The starting design is a 113-residue nanobody, modelled against the strands of a metal-sulfur cluster assembly factor from an Opitutaceae bacterium.

Target sequence: MNDDSVPQPVPTPELILRALHRLIDPEVGVNVVDLGMIADVNVNAEGVATICIAPTSAGCPMQDVLADGARALVGNLHGITSVEVHFIYSPPWTPDRITPAGREALNHPR

Starting nanobody: QVQLVESGGGLVQPGRSLRLSCAASGYTVGWSRSAWYRQAPGKQRELVASISRGGSTDYADSVKGRFTISRDNGKNTVYLQMNSLKPEDTAVYYCNVMRDVYWGQGTQVTVSS

Folding the sequences together gives this model.
């Protein structure tokens, strides 16, 4: 995984995913990472983060809320200069993407 | 700003090998999933191979054991080694990252006597 490169000044994908654990899907009440909605994350050396979100259902107003939340949470990380959010529909989201923690949260809703 | 440039395609005889390259810019190859797709004339585009950040690979059944996806993080490049090529492997091969968001222009592979 790692090579002879120096420590990166930009956040790793893991740190970005940790920040996204704070983003709650308002329709479901569970965070987007445990719902399996984060299909991919990348960040380049200039601090541009790219986030692919697979929504659980087609809903324009909720997608704007999720995108704004993702930009706010990830954009506050040191080293991030901008955040690009993409909603993807192919392949579509499926329940198999829900993590064990997400399944637990869905079975014991708050 | 993400750019993917494929190379290494060509015309080869059945049973021969080719190595495709996908040079990436504006994207860190080693930090997320990369994939190769192919599209034959009149067919839908199909997944050929993928490699995850952690190095796990997945292959279409039709190419398993013959094709190998790999990457070189220092060169920011993804590869597809294609051995034992068959006429049914003839297609345009596309490099793909970030699910269905970023695609290369494609490189033609033609396997014919």
């Amino acid at each position: 995984m790692n090579d002879d490169s120096v420590p990166q000044p930009v956040p790793t994908p893991e740190l970005i995913l940790r920040a996204l654990h704070r983003l709650i899907d308002p329709e479901v009440g569970v965070n987007v990472v445990d719902l399996g909605m984060i299909a991919d994350v990348n960040v380049n050396a200039e601090g541009v983060a790219t986030i692919c979100i697979a929504p659980t259902s087609a809903g324009c107003p909720m997608q704007d809320v999720l995108a704004d939340g993702a930009r706010a949470l990830v954009g506050n990380l040191h080293g991030i200069t901008s955040v690009e959010v993409h909603f993807i529909y192919s392949p579509p989201w499926t329940p198999d993407r829900i993590t064990p923690a997400g399944r637990e949260a869905l079975n014991h809703p708050r | 700003q993400v750019q993917l440039v494929e190379s290494g395609g060509g015309l080869v005889q059945p049973g021969r090998s080719l190595r495709l390259s996908c040079a990436a810019s504006g994207y860190t190859v080693g930090w997320s999933r990369s994939a190769w797709y192919r599209q034959a004339p009149g067919k839908q585009r199909e997944l050929v191979a993928s490699i995850s950040r952690g190095g796990s690979t997945d292959y279409a059944d039709s190419v398993k054991g013959r094709f190998t996806i790999s990457r070189d993080n220092g060169k920011n490049t993804v590869y597809l080694q294609m051995n034992s090529l068959k006429p049914e492997d003839t297609a345009v091969y596309y490099c793909n990252v970030m699910r269905d968001v970023y695609w290369g222009q494609g490189t033609q592979v033609t396997v014919s006597s």

Numbering runs sequentially along each chain, with no antibody scheme. CDR1 lies along the target strand carrying Asn42 and Val43, CDR2 reaches a helix at Pro13 and Glu14, and CDR3 crosses the sheet toward Glu84, His86 and Ile88. All structures and outcomes here come from computation, not from an assay. Each step makes one substitution in the parent, meaning the best design so far.

Scoring T28S suggests poorer binding to the target. Thr28 in CDR1 hydrogen bonds through its backbone to the target's Asn42, and also bonds to the backbone of Val43. Serine keeps the hydroxyl, yet the variant cannot be placed reliably. Threonine's methyl group may help hold the bonding geometry.

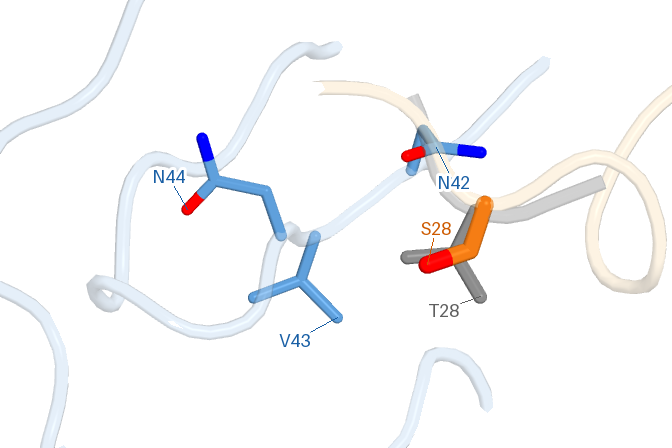
T28S beside target Asn42, Val43 and Asn44, with the old side chain in gray, the new one in orange and target residues in blue. In every panel, a dashed line is a polar contact in that particular model; a bond that most other predictions lack is treated as absent in the text.

Predicted affinity following Y102F turns out lower. Tyr102 in CDR3 hydrogen bonds to the target's Glu84, and phenylalanine has the ring without the hydroxyl. No trustworthy pose emerges, but losing that donor to the carboxylate is the likely cost.

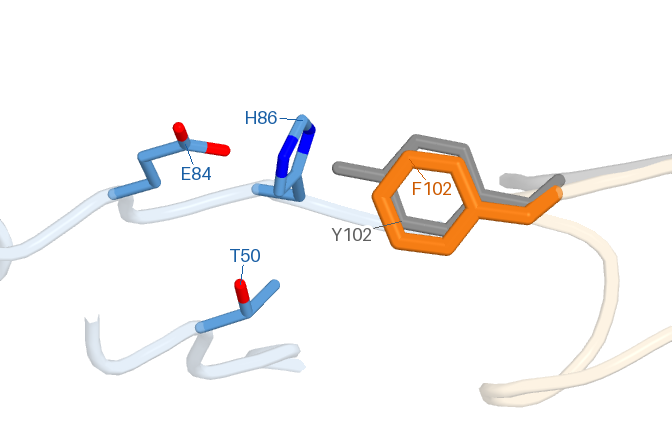
Y102F, overlaid on the parent's pose, with target Thr50, Glu84 and His86.

Should M98Y be made, recognition of the target is expected to deteriorate. Met98 in CDR3 rests across the target's Asp40, Val41, Asn42, Thr50 and Cys52. Tyrosine leaves the docking uncertain, perhaps because a rigid ring cannot follow the sheet as a flexible thioether chain does.

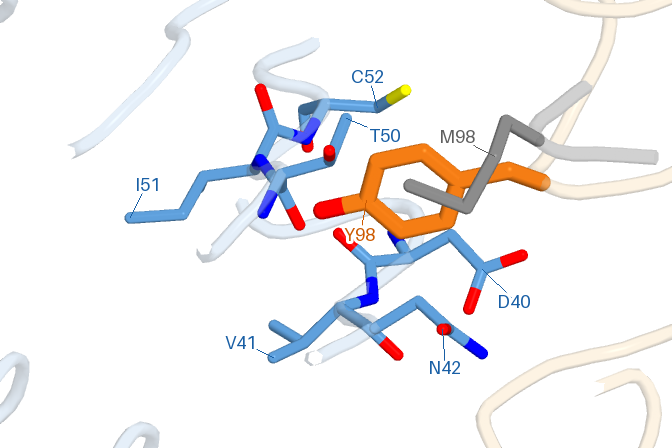
M98Y, overlaid on the parent's pose, with target Asp40 to Asn42 and Thr50 to Cys52.

If R53F is tested, it should come out behind the parent. Arg53 in CDR2 leans on the target's Pro13 and forms a salt bridge with Glu14. Phenylalanine could in principle cover a proline, but it has no charge to offer the glutamate, which may be why the variant finds no convincing fit.

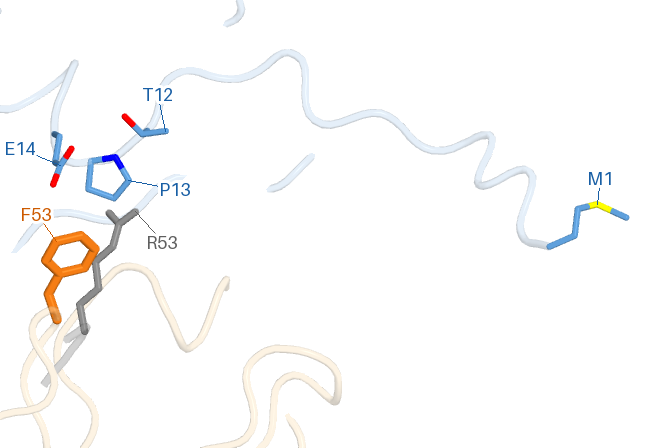
R53F near target Thr12, Pro13 and Glu14.

For Y27G, the calculation suggests poorer binding. Tyr27 in CDR1 lies against the target's Asn42, while the glycine variant has no dependable placement. Removing the side chain takes away that packing and probably loosens the loop too.

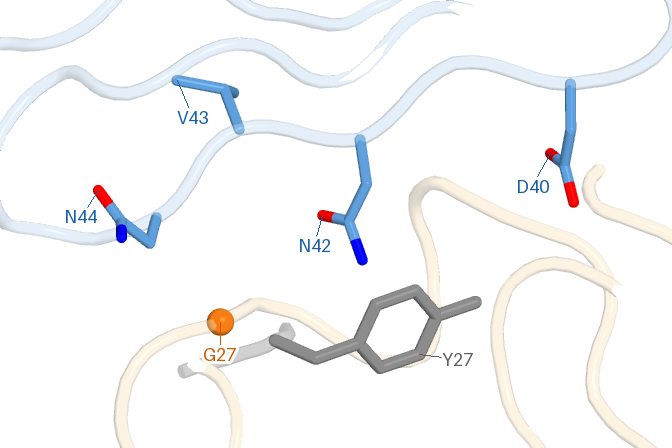
Y27G with target Asp40, Asn42, Val43 and Asn44.

Computed affinity following Y27L turns out higher, and this variant becomes the parent. Leucine only grazes the target's Asn42 and Asn44, but contacts appear elsewhere. The binder's Ser32 now packs against target Asn42, its Arg33 makes a backbone hydrogen bond to target Asp40, and its Tyr102 meets target Thr50. A smaller aliphatic side chain may let the surrounding loops settle more closely.

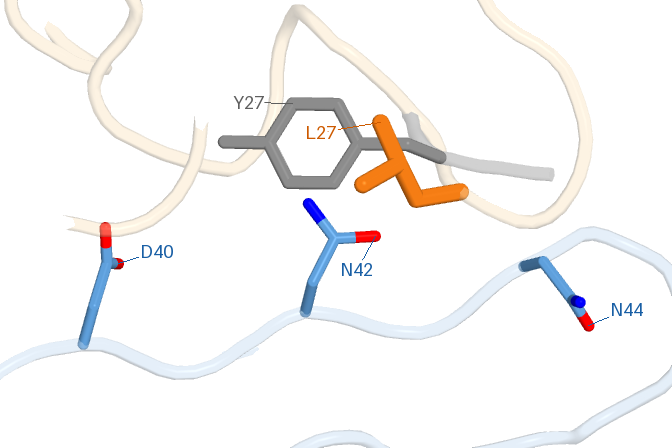
Y27L with target Asp40, Asn42 and Asn44.

Should G26S be made, recognition is predicted to deteriorate sharply. The backbone of Gly26 in CDR1 hydrogen bonds to the target's Asn44, and with serine the complex is no longer well defined. The loop may need a conformation, or a close approach, that glycine allows most easily.

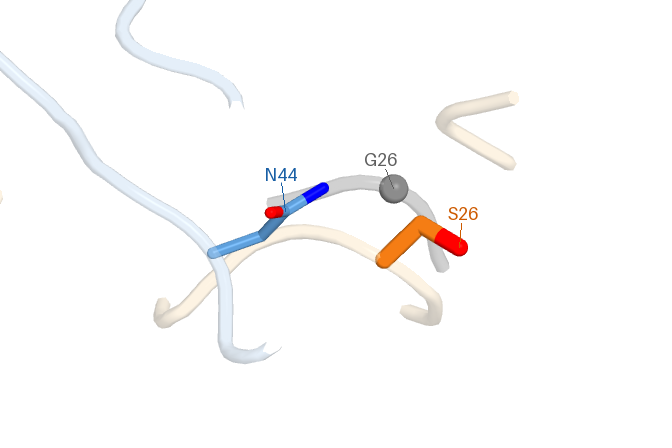
G26S next to target Asn44.

If M98W is tested, it should finish far behind the parent. Met98 still spans the target strands bearing Asn42 and Cys52, and tryptophan yields no credible pose. Together with the tyrosine result, this suggests that the site has little room for an aromatic ring.

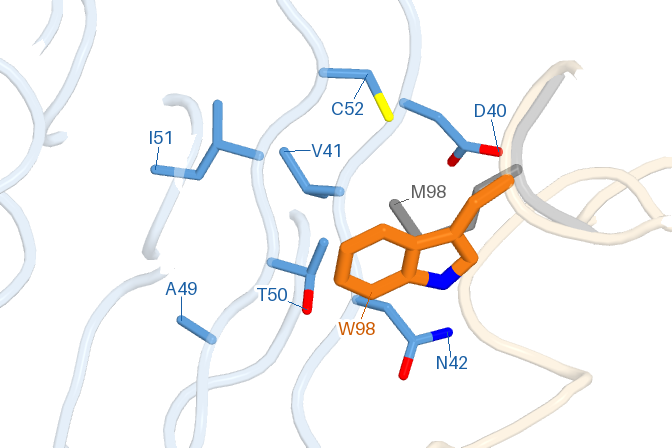
M98W, overlaid on the parent's pose, with target Asp40 to Asn42 and Ala49 to Cys52.

Scoring L27A suggests much poorer binding. Leu27 only brushes the target's Asn42 and Asn44, so direct contacts hardly explain why the alanine variant cannot be docked with confidence. Since glycine also did poorly and leucine outranks tyrosine, the loop may be best supported by intermediate bulk here.

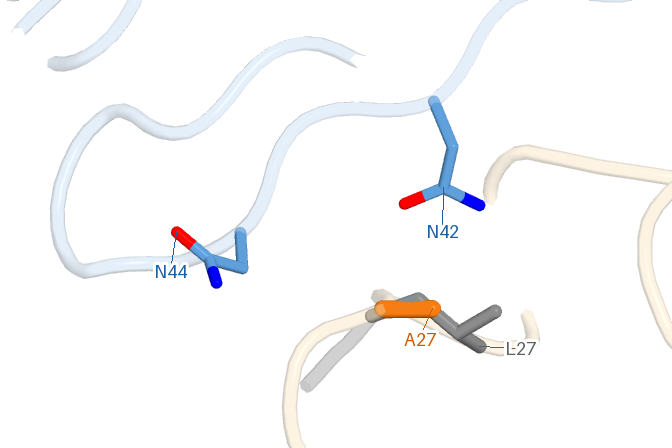
L27A with target Asn42 and Asn44.

Modelled affinity following S32N turns out far lower. Ser32 in CDR1 sits against the target's Asn42 and hydrogen bonds to it. Asparagine can form such bonds too, but gives no reliable complex, possibly because its amide is too large for so close a contact.

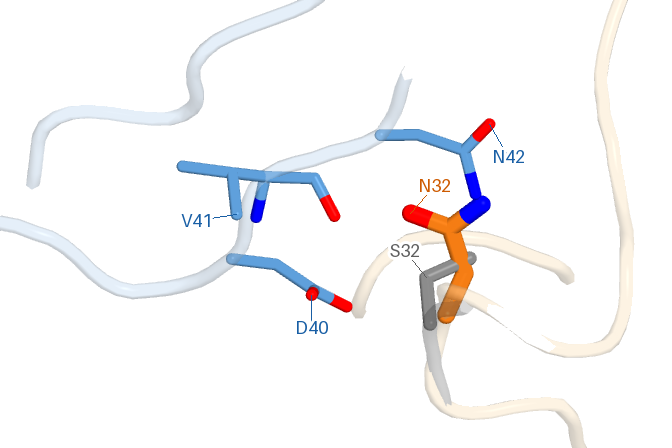
S32N, overlaid on the parent's pose, with target Asp40, Val41 and Asn42.

Should R99W be made, recognition is expected to improve, and the substitution joins Y27L in the parent. Arg99 in CDR3 touches the target's Ile88 but lies near another positive charge, target Arg97. Tryptophan keeps the Ile88 contact and spreads onto the target's Asp40 and Pro91, so broader packing and relief of repulsion may both help. In CDR1, Ser32 gains a hydrogen bond to target Asp40 while giving up its packing against Asn42, and the binder's Trp31 loses touch with target Val10 and Val43.

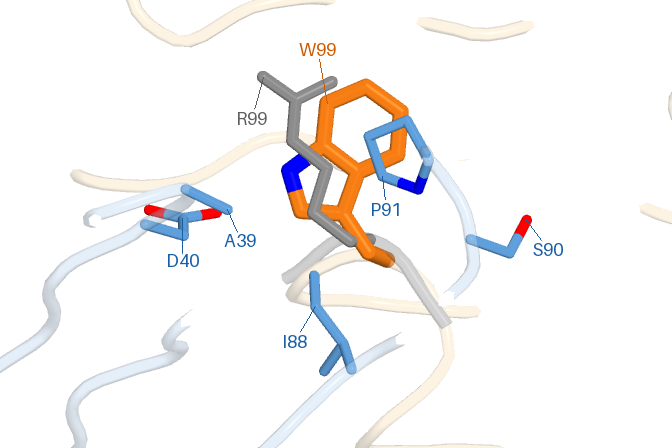
R99W among target Ala39, Asp40, Ile88, Ser90 and Pro91.

If T28G is tested, it should trail the new parent by a wide margin. Glycine retains the backbone hydrogen bond to the target's Asn42 but loses threonine's bond to the Val43 backbone. The binder's Leu27 now packs against target Asn42, which does not make up the difference. As with serine, the result points to a role for the whole threonine side chain.

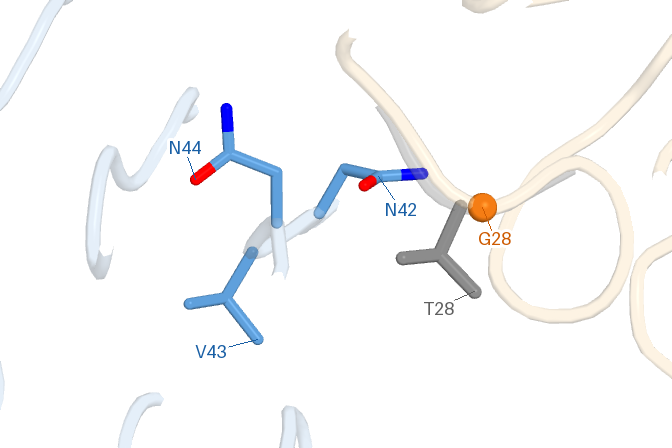
T28G beside target Asn42, Val43 and Asn44.

For W99K, the prediction is much poorer binding. Trp99 covers the target's Asp40, Ile88 and Pro91, whereas the lysine variant has no clear docking position. Lysine removes the broad ring and restores a positive charge, presumably near target Arg97, which fits arginine's also ranking below tryptophan.

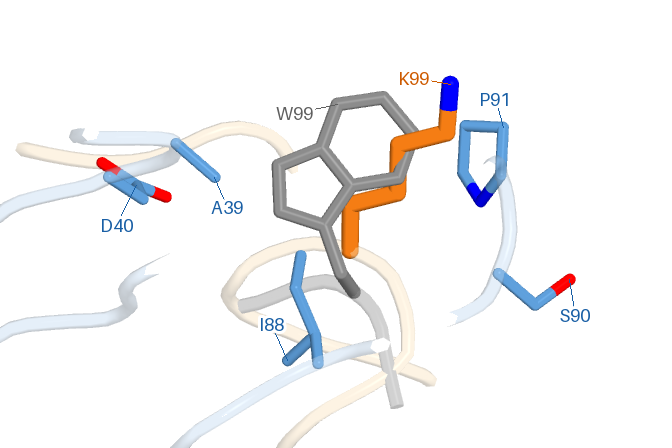
W99K among target Ala39, Asp40, Ile88, Ser90 and Pro91.

Predicted affinity following R33S comes out far lower. Arg33 in CDR1 bonds to the target's Asp40 through its backbone, which serine could do as well, so this contact does not explain why the pose becomes uncertain. Arginine might support the loop or attract the aspartate from a distance.

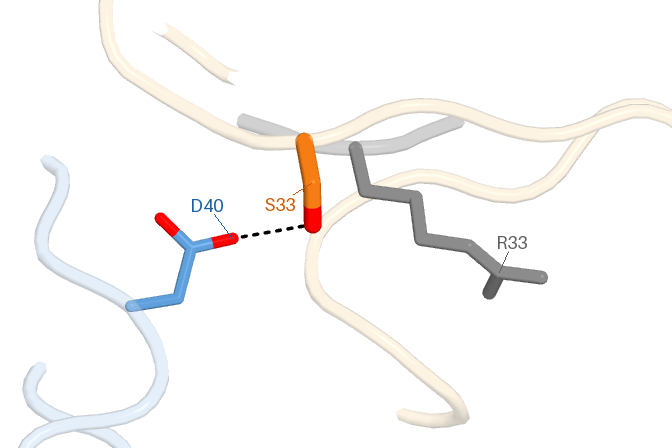
R33S next to target Asp40.

With W31F, modelled recognition of the target improves, and this substitution is carried forward too. In the parent, Trp31 of CDR1 rests only on the target's Pro13, while phenylalanine reaches both Pro13 and Val43. The smaller ring seems to fit the nonpolar surface between helix and strand more neatly.

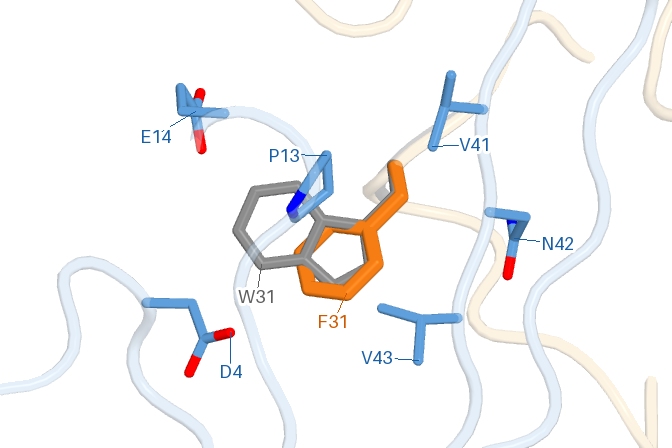
W31F with target Pro13, Glu14 and Val41 to Val43.

If M98I is tested, it should land far behind the parent. Isoleucine keeps methionine's contacts with the target's Asp40, Asn42, Thr50 and Cys52 but misses Val41. The binder's Ser32 also loses a hydrogen bond to the backbone of that valine, and its Tyr102 comes away from target Thr50. With two aromatics and a branched side chain all ranking lower, methionine's slim, flexible reach looks important.

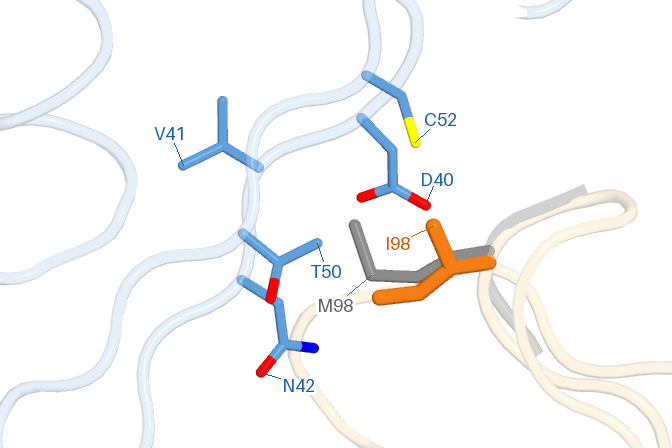
M98I with target Asp40, Val41, Asn42, Thr50 and Cys52.

The best design overall is Y27L/W31F/R99W, which ranks far above the start and has a confidently predicted interface.

Its sequence is: QVQLVESGGGLVQPGRSLRLSCAASGLTVGFSRSAWYRQAPGKQRELVASISRGGSTDYADSVKGRFTISRDNGKNTVYLQMNSLKPEDTAVYYCNVMWDVYWGQGTQVTVSS

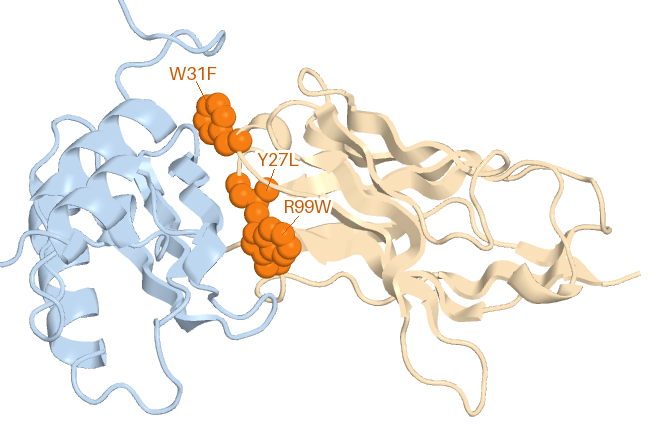
The whole final complex, with the target in pale blue, the binder in pale orange and the side chains changed by Y27L/W31F/R99W as orange spheres.

The predictions favor a binder whose CDR1 follows the target strand from Asp40 to Asn44 with a run of hydrogen bonds. The binder's Gly26, Thr28 and Arg33 contribute through their backbones, and Thr28 and Ser32 add compact hydroxyl-bearing side chains. Around them, moderate hydrophobic bulk does best, with leucine at binder position 27 and phenylalanine at 31, the latter against target Pro13 and Val43.

In CDR3, the preference is for flexible methionine at 98, lying across the sheet, and a broad, uncharged aromatic at 99, over target Ile88 and Pro91. The binder's Asp100 and Val101 rest on target Ile88 and His86 respectively, though neither is varied here. Both target glutamates appear to want their partners kept: binder Arg53 for Glu14, and binder Tyr102 for Glu84.

On the binder, the predictions argue against rings or branching at 98, positive charge at 99, very small residues at 27, enlarging 26 or 32, and trimming 28 or 33. Even conservative substitutions look costly where a hydrogen bond is involved.